The starting design is a 63-residue minibinder that rests its second and third helices, along with a short tail, against a glycyl-radical enzyme activating protein. All structures and binding outcomes here are computed predictions, not measurements.

Target: MLTGNVFDIQRYTLNDGPGIRTEIFLQGCDLKCPWCHSPDSQSYNGDLAWFPMLCVGIEKCGTCTSSCPNGAIEQGGEIYSKLTKTTLHIPKLDRKKCNTCGDCAKVCYPKAFYLTCRQMSVDEIMEIIKKDMRYYHTTNGGVTLSGGEPMVQSDFTAAILKECKSLCLHTALDTTGFVSWSEYEKVIDYVDLFLFDLKCMSSDRSEELVGVPNELILENAKRLAKIGKKIQIRYPIIPTLNDQKENLVATASFCRDLGDAVTVIQLLPYHRLGTVKYERIGKDYTLGELEPMSDIQAEEYAKIFHSYGLKTIVG

Starting design: MKYSEEDLKVLKKYIKILKDSGGDLKVAIKLLMELKQRTPNEELINMMVDYIVLLIYGVKIKR

The two are predicted to dock like this:
């Protein structure tokens, strides 16, 4: 039975492809975007999350303090509870000792400790997808595979897409583009729409910002267009990092040259909504002082793409 | 009753906002996300989704 690591499933989505969709978020990504809204998706095997505000206190529970085979869960943590007007004693997590086995998560009934992803079979995924068939058919919707980079788990991704096509569902793949062409070949026949990230048109700058050069990404976009696949371009616009006019113009020119394959360019303004996830998995958020982009600013950038004749949406 | 009178008031408010927007997709996305965060109640969420399908996609879903 084919399985994969899944960190989220969102039903009734409207923003990641046409119609009403179920969106499956798969674990793993080779990019290191500092603005990532799902930092818990970047590791290949997931993380142990610690959200101490949900802990009921060692005195009331305490089960996790004896659960860790590596001694990573220690006493000595404290949190003030406004409900009881007292300081609760809570565990401390030593992430240097933690191997992410999840034994503490299994016994933490308040879910203050939890694993960020779980292993699921294709059949389990398909059972969830099938709950909303009426919404897909009436809206020309379907399924979007997203996450970090779904093609990190390319056999699992292909199996889900193939099953979705057997049910006559629209399929979308939300991808970074940093994937060998041979991996894309596994899914080409099963994807109706590529949601494709273009973040930085200078290769040196791309490597500085997201950890990889852009040549493979750009070549893959060209190949997808050449073989007749439909592409929705996603441009996350991060002030000071990739919003220079040269980058906007180069992106617009590139997308125009891809031709009718580009159905729309979606500008994704920077925001901070995912920053709490970094703390829960013990990572630093390096953009903490960067101001969010307003919709007005994003609409000004959209004018550049409109001037190239490109259908463009914000958010 | 599978949902409260207060839940129904919230749903009616969201439906009015969406109707007043002329069925704007961005408004629908925001309101549906807010409803999903407010309640795990699938019946209430499906009522909102059914209305979105009717107003934006022009199809009445039979319940």
């Amino acid at each position: 039975m084919l399985t994969g690591n899944v960190f989220d499933i969102q039903r009734y989505t409207l923003n990641d492809g046409p119609g009403i969709r179920t969106e499956i978020f798969l674990q793993g990504c080779d990019l290191k975007c500092p603005w990532c809204h799902s930092p818990d998706s970047q590791s290949y095997n997931g993380d142990l999350a610690w959200f101490p505000m949900l802990c009921v206190g060692i005195e009331k529970c305490g089960t996790c303090t004896s659960s860790c085979p590596n001694g990573a869960i220690e006493q000595g943590g404290e949190i003030y509870s406004k409900l009881t007007k007292t300081t609760l004693h809570i565990p401390k997590l030593d992430r240097k000792k933690c191997n992410t086995c999840g034994d503490c998560a299994k016994v933490c009934y308040p879910k203050a400790f939890y694993l960020t992803c779980r292993q699921m079979s294709v059949d389990e995924i398909m059972e969830i997808i099938k709950k909303d068939m009426r919404y897909y058919h009436t809206t020309n919707g379907g399924v979007t595979l997203s996450g970090g980079e779904p093609m990190v788990q390319s056999d699992f991704t292909a199996a889900i897409l193939k099953e979705c096509k057997s049910l006559c569902l629209h399929t979308a793949l939300d991808t970074t583009g940093f994937v060998s062409w041979s991996e894309y070949e596994k899914v080409i026949d099963y994807v109706d729409l590529f949601l494709f990230d273009l973040k930085c048109m200078s290769s040196d700058r791309s490597e500085e910002l997201v950890g990889v050069p852009n040549e493979l990404i750009l070549e893959n976009a060209k190949r997808l267009a050449k073989i007749g696949k439909k592409i929705q371009i996603r441009y996350p616009i991060i002030p000071t990092l990739n919003d220079q006019k040269e980058n906007l113009v180069a992106t617009a020119s590139f997308c125009r040259d891809l031709g009718d394959a580009v159905t729309v360019i979606q500008l994704l303004p920077y925001h901070r909504l995912g920053t709490v996830k970094y703390e829960r998995i013990g990572k630093d958020y390096t953009l903490g002082e960067l101001e969010p982009m307003s919709d007005i600013q994003a609409e000004e950038y959209a004018k550049i793409f409109h001037s190239y004749g490109l259908k463009t949406i914000v958010g | 009753m599978k949902y409260s009178e207060e839940d129904l008031k919230v749903l009616k408010k969201y439906i009015k906002i969406l109707k007043d927007s002329g069925g704007d997709l961005k408004v629908a996305i925001k309101l549906l996300m807010e409803l999903k965060q407010r309640t795990p109640n699938e019946e209430l969420i499906n009522m909102m989704v059914d209305y979105i399908v009717l107003l934006i996609y022009g199809v009445k879903i039979k319940r």

The binder's second helix lies along target residues R11 to N15 and also reaches V314. Its third helix covers the target's Y12 and Y135 and runs on toward T139, while the tail settles over Y135 and T138. Every mutation below is in the binder, and each variant is built on the running best, which begins as this design.

Under L32->A, predicted binding to the target is impaired. L32, in the second helix, leans against the ring of target Y12, and alanine is too short to keep a steady contact. Binder K36 picks up contact with that tyrosine but apparently cannot make up for the leucine.

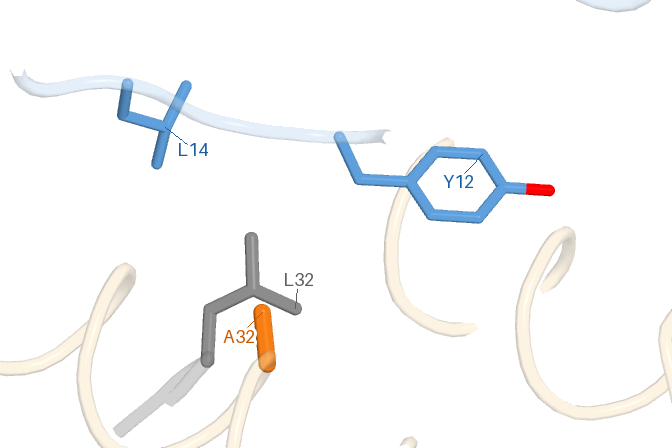
L32->A beside target Y12 and L14, with the old side chain in gray, the new one in orange and target residues in blue. The close-ups each come from a single predicted structure, whose polar contacts are dashed; the text counts only contacts that most of the models share.

Following K26->M, the modelled complex is less stable. This second-helix lysine donates a hydrogen bond to the backbone of target V314. Methionine has a similar length but no donor in its side chain, and it finds no lasting partner, which suggests that the lysine's polar tip is what counts.

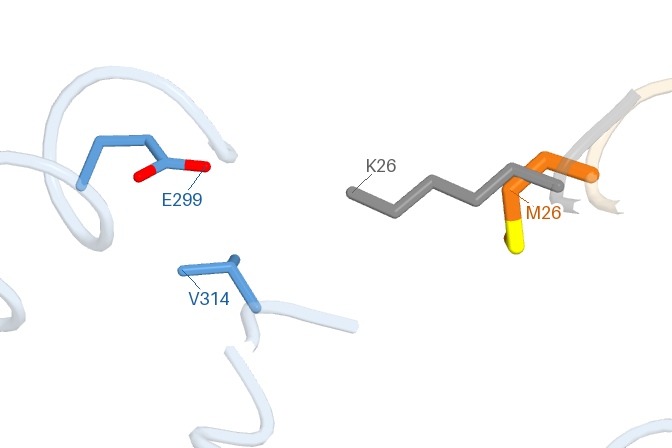
K26->M with target E299 and V314.

With D24->N, the running best is predicted to be outperformed as a binder. The mutation removes a negative charge from the loop before the second helix. Neither residue has a steady contact with the target, so the contacts do not explain the gain. N24 is carried forward.

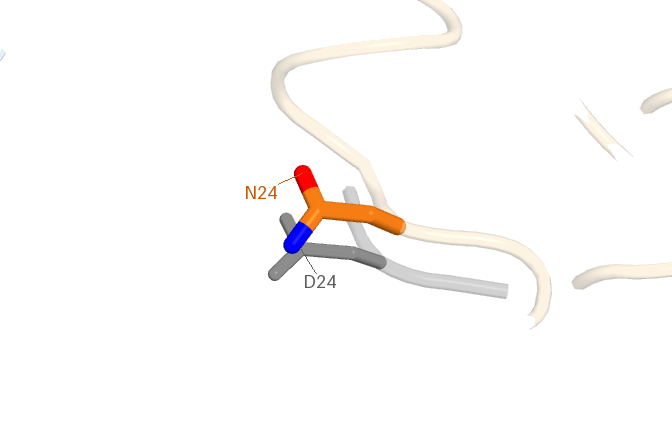
D24->N, with no target residue close enough to draw.

Predicted binding under E42->L is severely impaired. E42, in the third helix, forms a salt bridge with target R11, whereas uncharged leucine only grazes the arginine. Binder N46 also loses its hydrogen bonding to target Y135, and binder L25 leaves target L14, so the cost may extend well beyond the salt bridge.

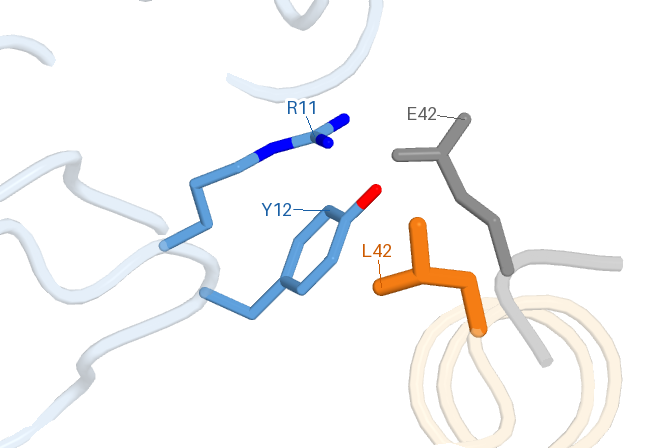
E42->L with target R11 and Y12.

After N46->Q, the computed complex is more stable. The asparagine, in the third helix, hydrogen bonds to target Y12 and Y135. Glutamine carries the same amide one carbon farther out, where it bonds to Y12 and R134 and rests against Y12. Binder E42 gains a hydrogen bond to Y12 too. The extra reach seems to suit this polar patch, and Q46 joins the running best.

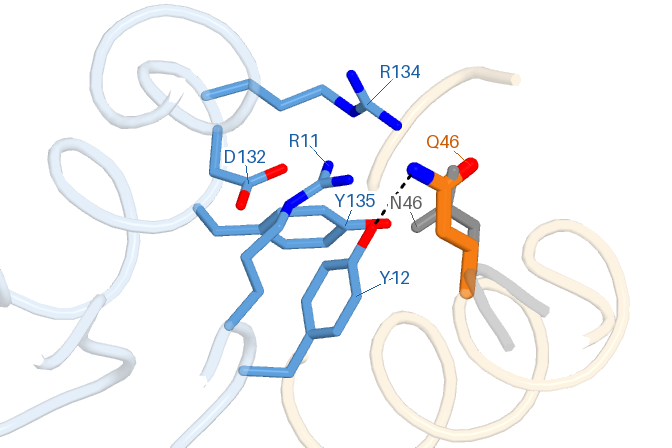
N46->Q among target R11, Y12, D132, R134 and Y135.

If I45->V and Q46->R go in together, the running best is expected to remain the better binder. Both sit in the third helix, over target Y12. The smaller valine hardly reaches the ring, while arginine keeps touching it but gives up glutamine's hydrogen bonds to target Y12 and R134. A positive charge near R134 may also be unwelcome, though either mutation could be responsible.

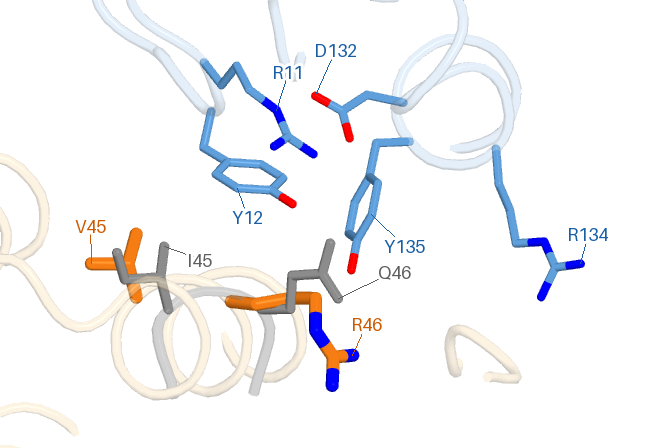
I45->V and Q46->R with target R11, Y12, D132, R134 and Y135.

Under I45->F and V49->I, modelled binding is greatly impaired. Both enlarged third-helix residues still meet target Y12, and I49 keeps target Y135 while adding I20. The contacts alone do not account for the drop. One possibility is that the space around Y12 is too snug for the combined bulk.

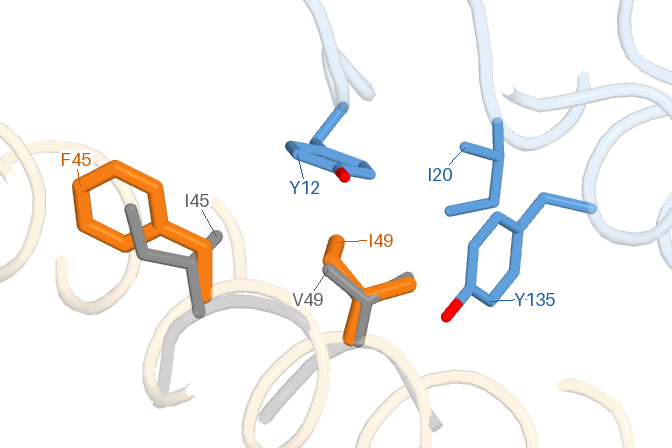
I45->F and V49->I with target Y12, I20 and Y135.

Following L32->V and E42->I, the complex is predicted to be about equally stable. V32 touches target L14 instead of Y12, and I42 trades the salt bridge to target R11 and the hydrogen bond to Y12 for nonpolar contact with Y12. New hydrogen bonds, from binder K36 to the Y12 backbone and from binder Q46 to target Y135, may offset the losses. The salt bridge thus seems dispensable in some settings, but neither mutation is kept.

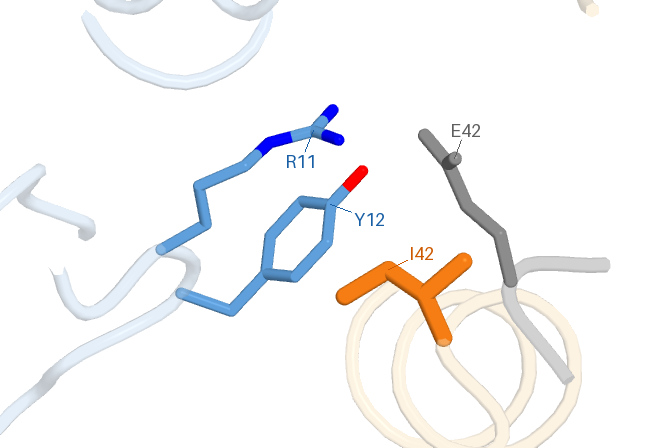
E42->I with target R11 and Y12.

Against Y14->F, the running best stays the better predicted binder. The binder's Y14 lies in the first helix and has no steady contact with the target, with or without its hydroxyl. That group might support the binder's own fold, but the interface offers no explanation.

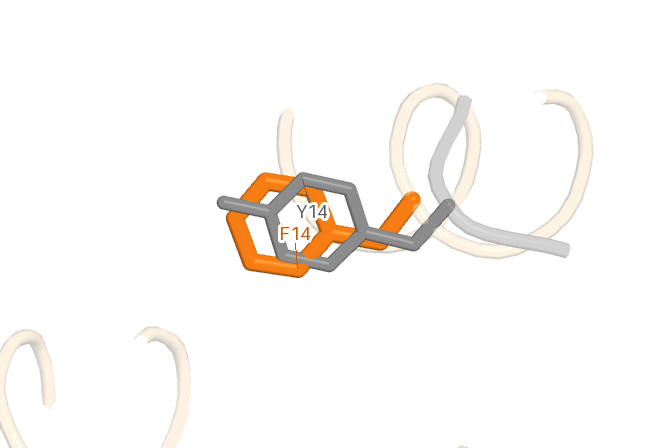
Y14->F, with no target residue near enough to show.

Computed binding is impaired under K36->S. From the second helix, the long lysine reaches over to hydrogen bond with the backbone of target R11. Serine can also donate a hydrogen bond, but it is probably too short to span this gap, and the contact disappears.

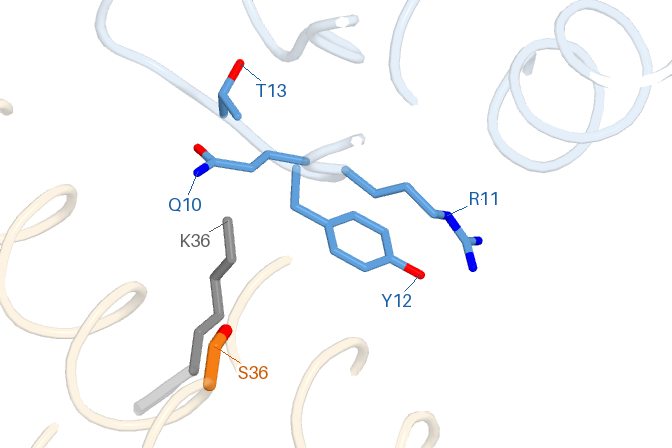
K36->S with target Q10, R11, Y12 and T13.

After Y57->F, the modelled complex is about as stable as before. The tyrosine, at the end of the third helix, lies against target G19 and T139. Phenylalanine keeps those contacts and also meets target L14, suggesting that the ring does the work and the hydroxyl adds little. The running best retains Y57.

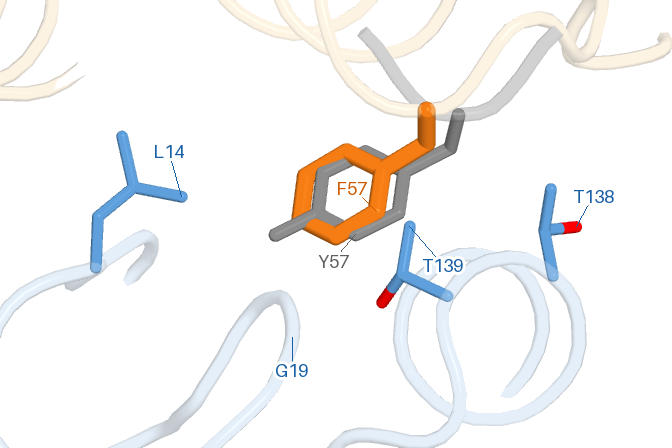
Y57->F with target L14, G19, T138 and T139.

With I15->M and I61->F, the variant is predicted to outperform the running best. Position 15, in the first helix, has no steady target contact before or after. In the tail, I61 touches target Y135 and T138, and the broader phenylalanine extends that coverage to R134. An aromatic ring is a natural neighbor for both tyrosine and arginine, which makes F61 a plausible contributor, but the effects of the two mutations cannot be separated. Both are carried forward.

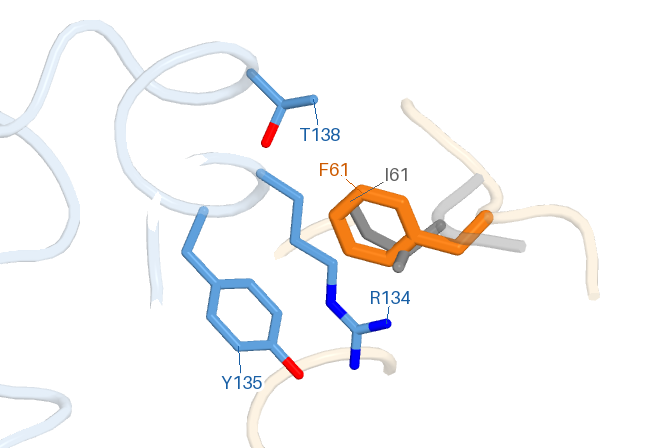
I61->F with target R134, Y135 and T138.

When Y57->F is made on this new running best, predicted binding is roughly preserved. The ring again holds target G19 and T139 and adds L14, reinforcing the idea that either aromatic residue serves here. Y57 stays.

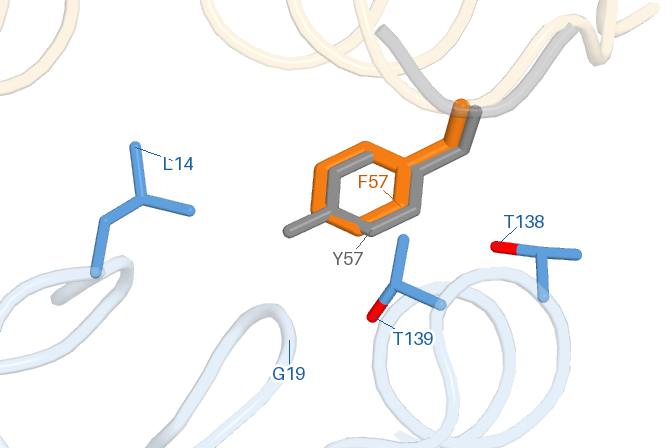
Y57->F near target L14, G19, T138 and T139.

Following K36->I and V59->F, the computed complex is far less stable. Isoleucine's side chain cannot make the hydrogen bond to the backbone of target R11 and only brushes Y12. In the tail, F59 touches target T138 just as valine does. The second helix also loosens elsewhere, with L25 and I29 leaving target L14 and K26 releasing target V314. The result fits the earlier loss with K36->S, though the bulkier F59 may share the blame.

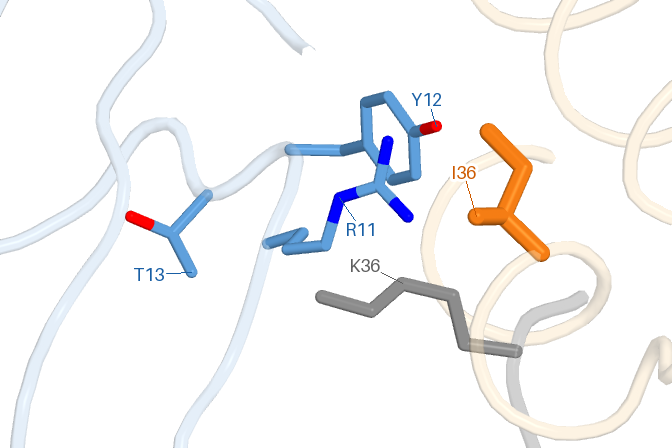
K36->I with target R11, Y12 and T13.

If A28->K and I29->L go in, the running best is expected to be the better binder by far. In the second helix, position 28 only skims target L14 either way, and L29 meets target L14 and N15 as isoleucine does. Yet the whole binder shifts, losing the hydrogen bonds from K26 to target V314 and from E42 to target Y12, along with I52's contact with L14. A long, charged residue in alanine's place or the altered branching at 29 could disturb how the helix sits.

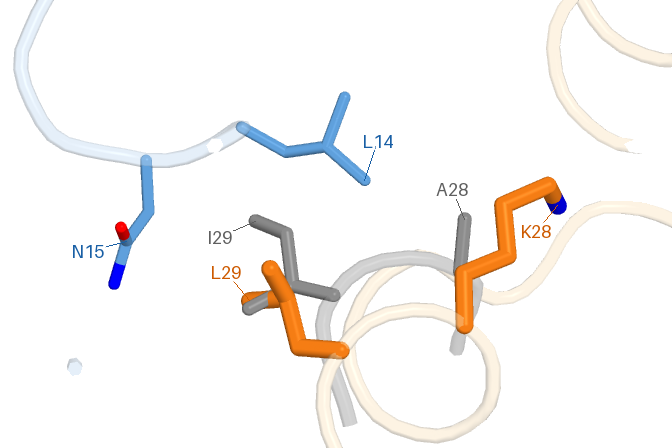
A28->K and I29->L with target L14 and N15.

Under Y57->N, predicted binding is sharply impaired. The small, polar asparagine loses the ring's contacts with target G19 and T139 and scarcely reaches T138. Binder V59 also comes away from T138, and binder L25 and I52 from target L14. Set beside the tolerated phenylalanine, this suggests that a large ring helps seat this end of the interface.

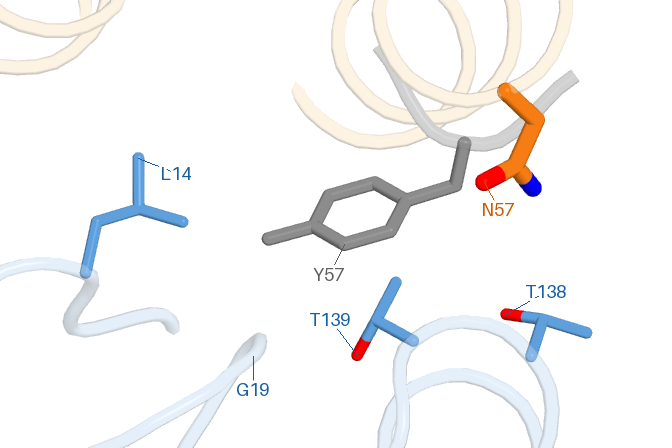
Y57->N with target L14, G19, T138 and T139.

The best design overall carries I15->M, D24->N, N46->Q and I61->F. It is predicted to bind far better than the starting design, and its interface is modelled with confidence.

Final design: MKYSEEDLKVLKKYMKILKDSGGNLKVAIKLLMELKQRTPNEELIQMMVDYIVLLIYGVKFKR

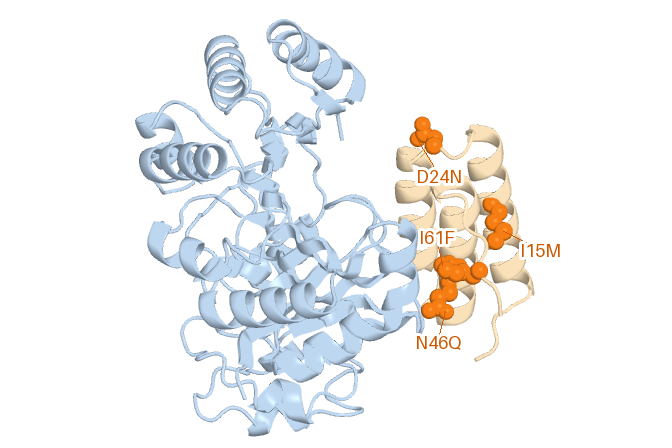
The final complex, with the target in pale blue, the binder in pale orange and side chains that differ from the start as orange spheres.

The predictions favor a binder that covers the target's Y12, L14 and Y135 with closely fitted aliphatic side chains, here L25, I29, L32, I45, V49 and I52. They also favor an aromatic ring at binder position 57, either tyrosine or phenylalanine, against target G19 and T139. Phenylalanine at 61 suits target R134, Y135 and T138, although its gain is seen only together with M15.

Around that core, the predictions favor polar side chains with enough reach: lysines at binder positions 26 and 36 for the target's backbone, and glutamine at 46 for target Y12. In the final model, binder E42 and D50 pair with target R11 and R134, though isoleucine at 42 is tolerated alongside V32. Away from the interface, asparagine at 24 and tyrosine at 14 are preferred for reasons the contacts do not reveal.

On this evidence, the binder changes to avoid are trimming 32 to alanine, replacing either of those lysines, putting leucine at 42 and swapping the ring at 57 for a small polar group. Among paired changes, added bulk at 45 and 49, valine at 45 with arginine at 46, and lysine at 28 with leucine at 29 are all predicted to weaken binding.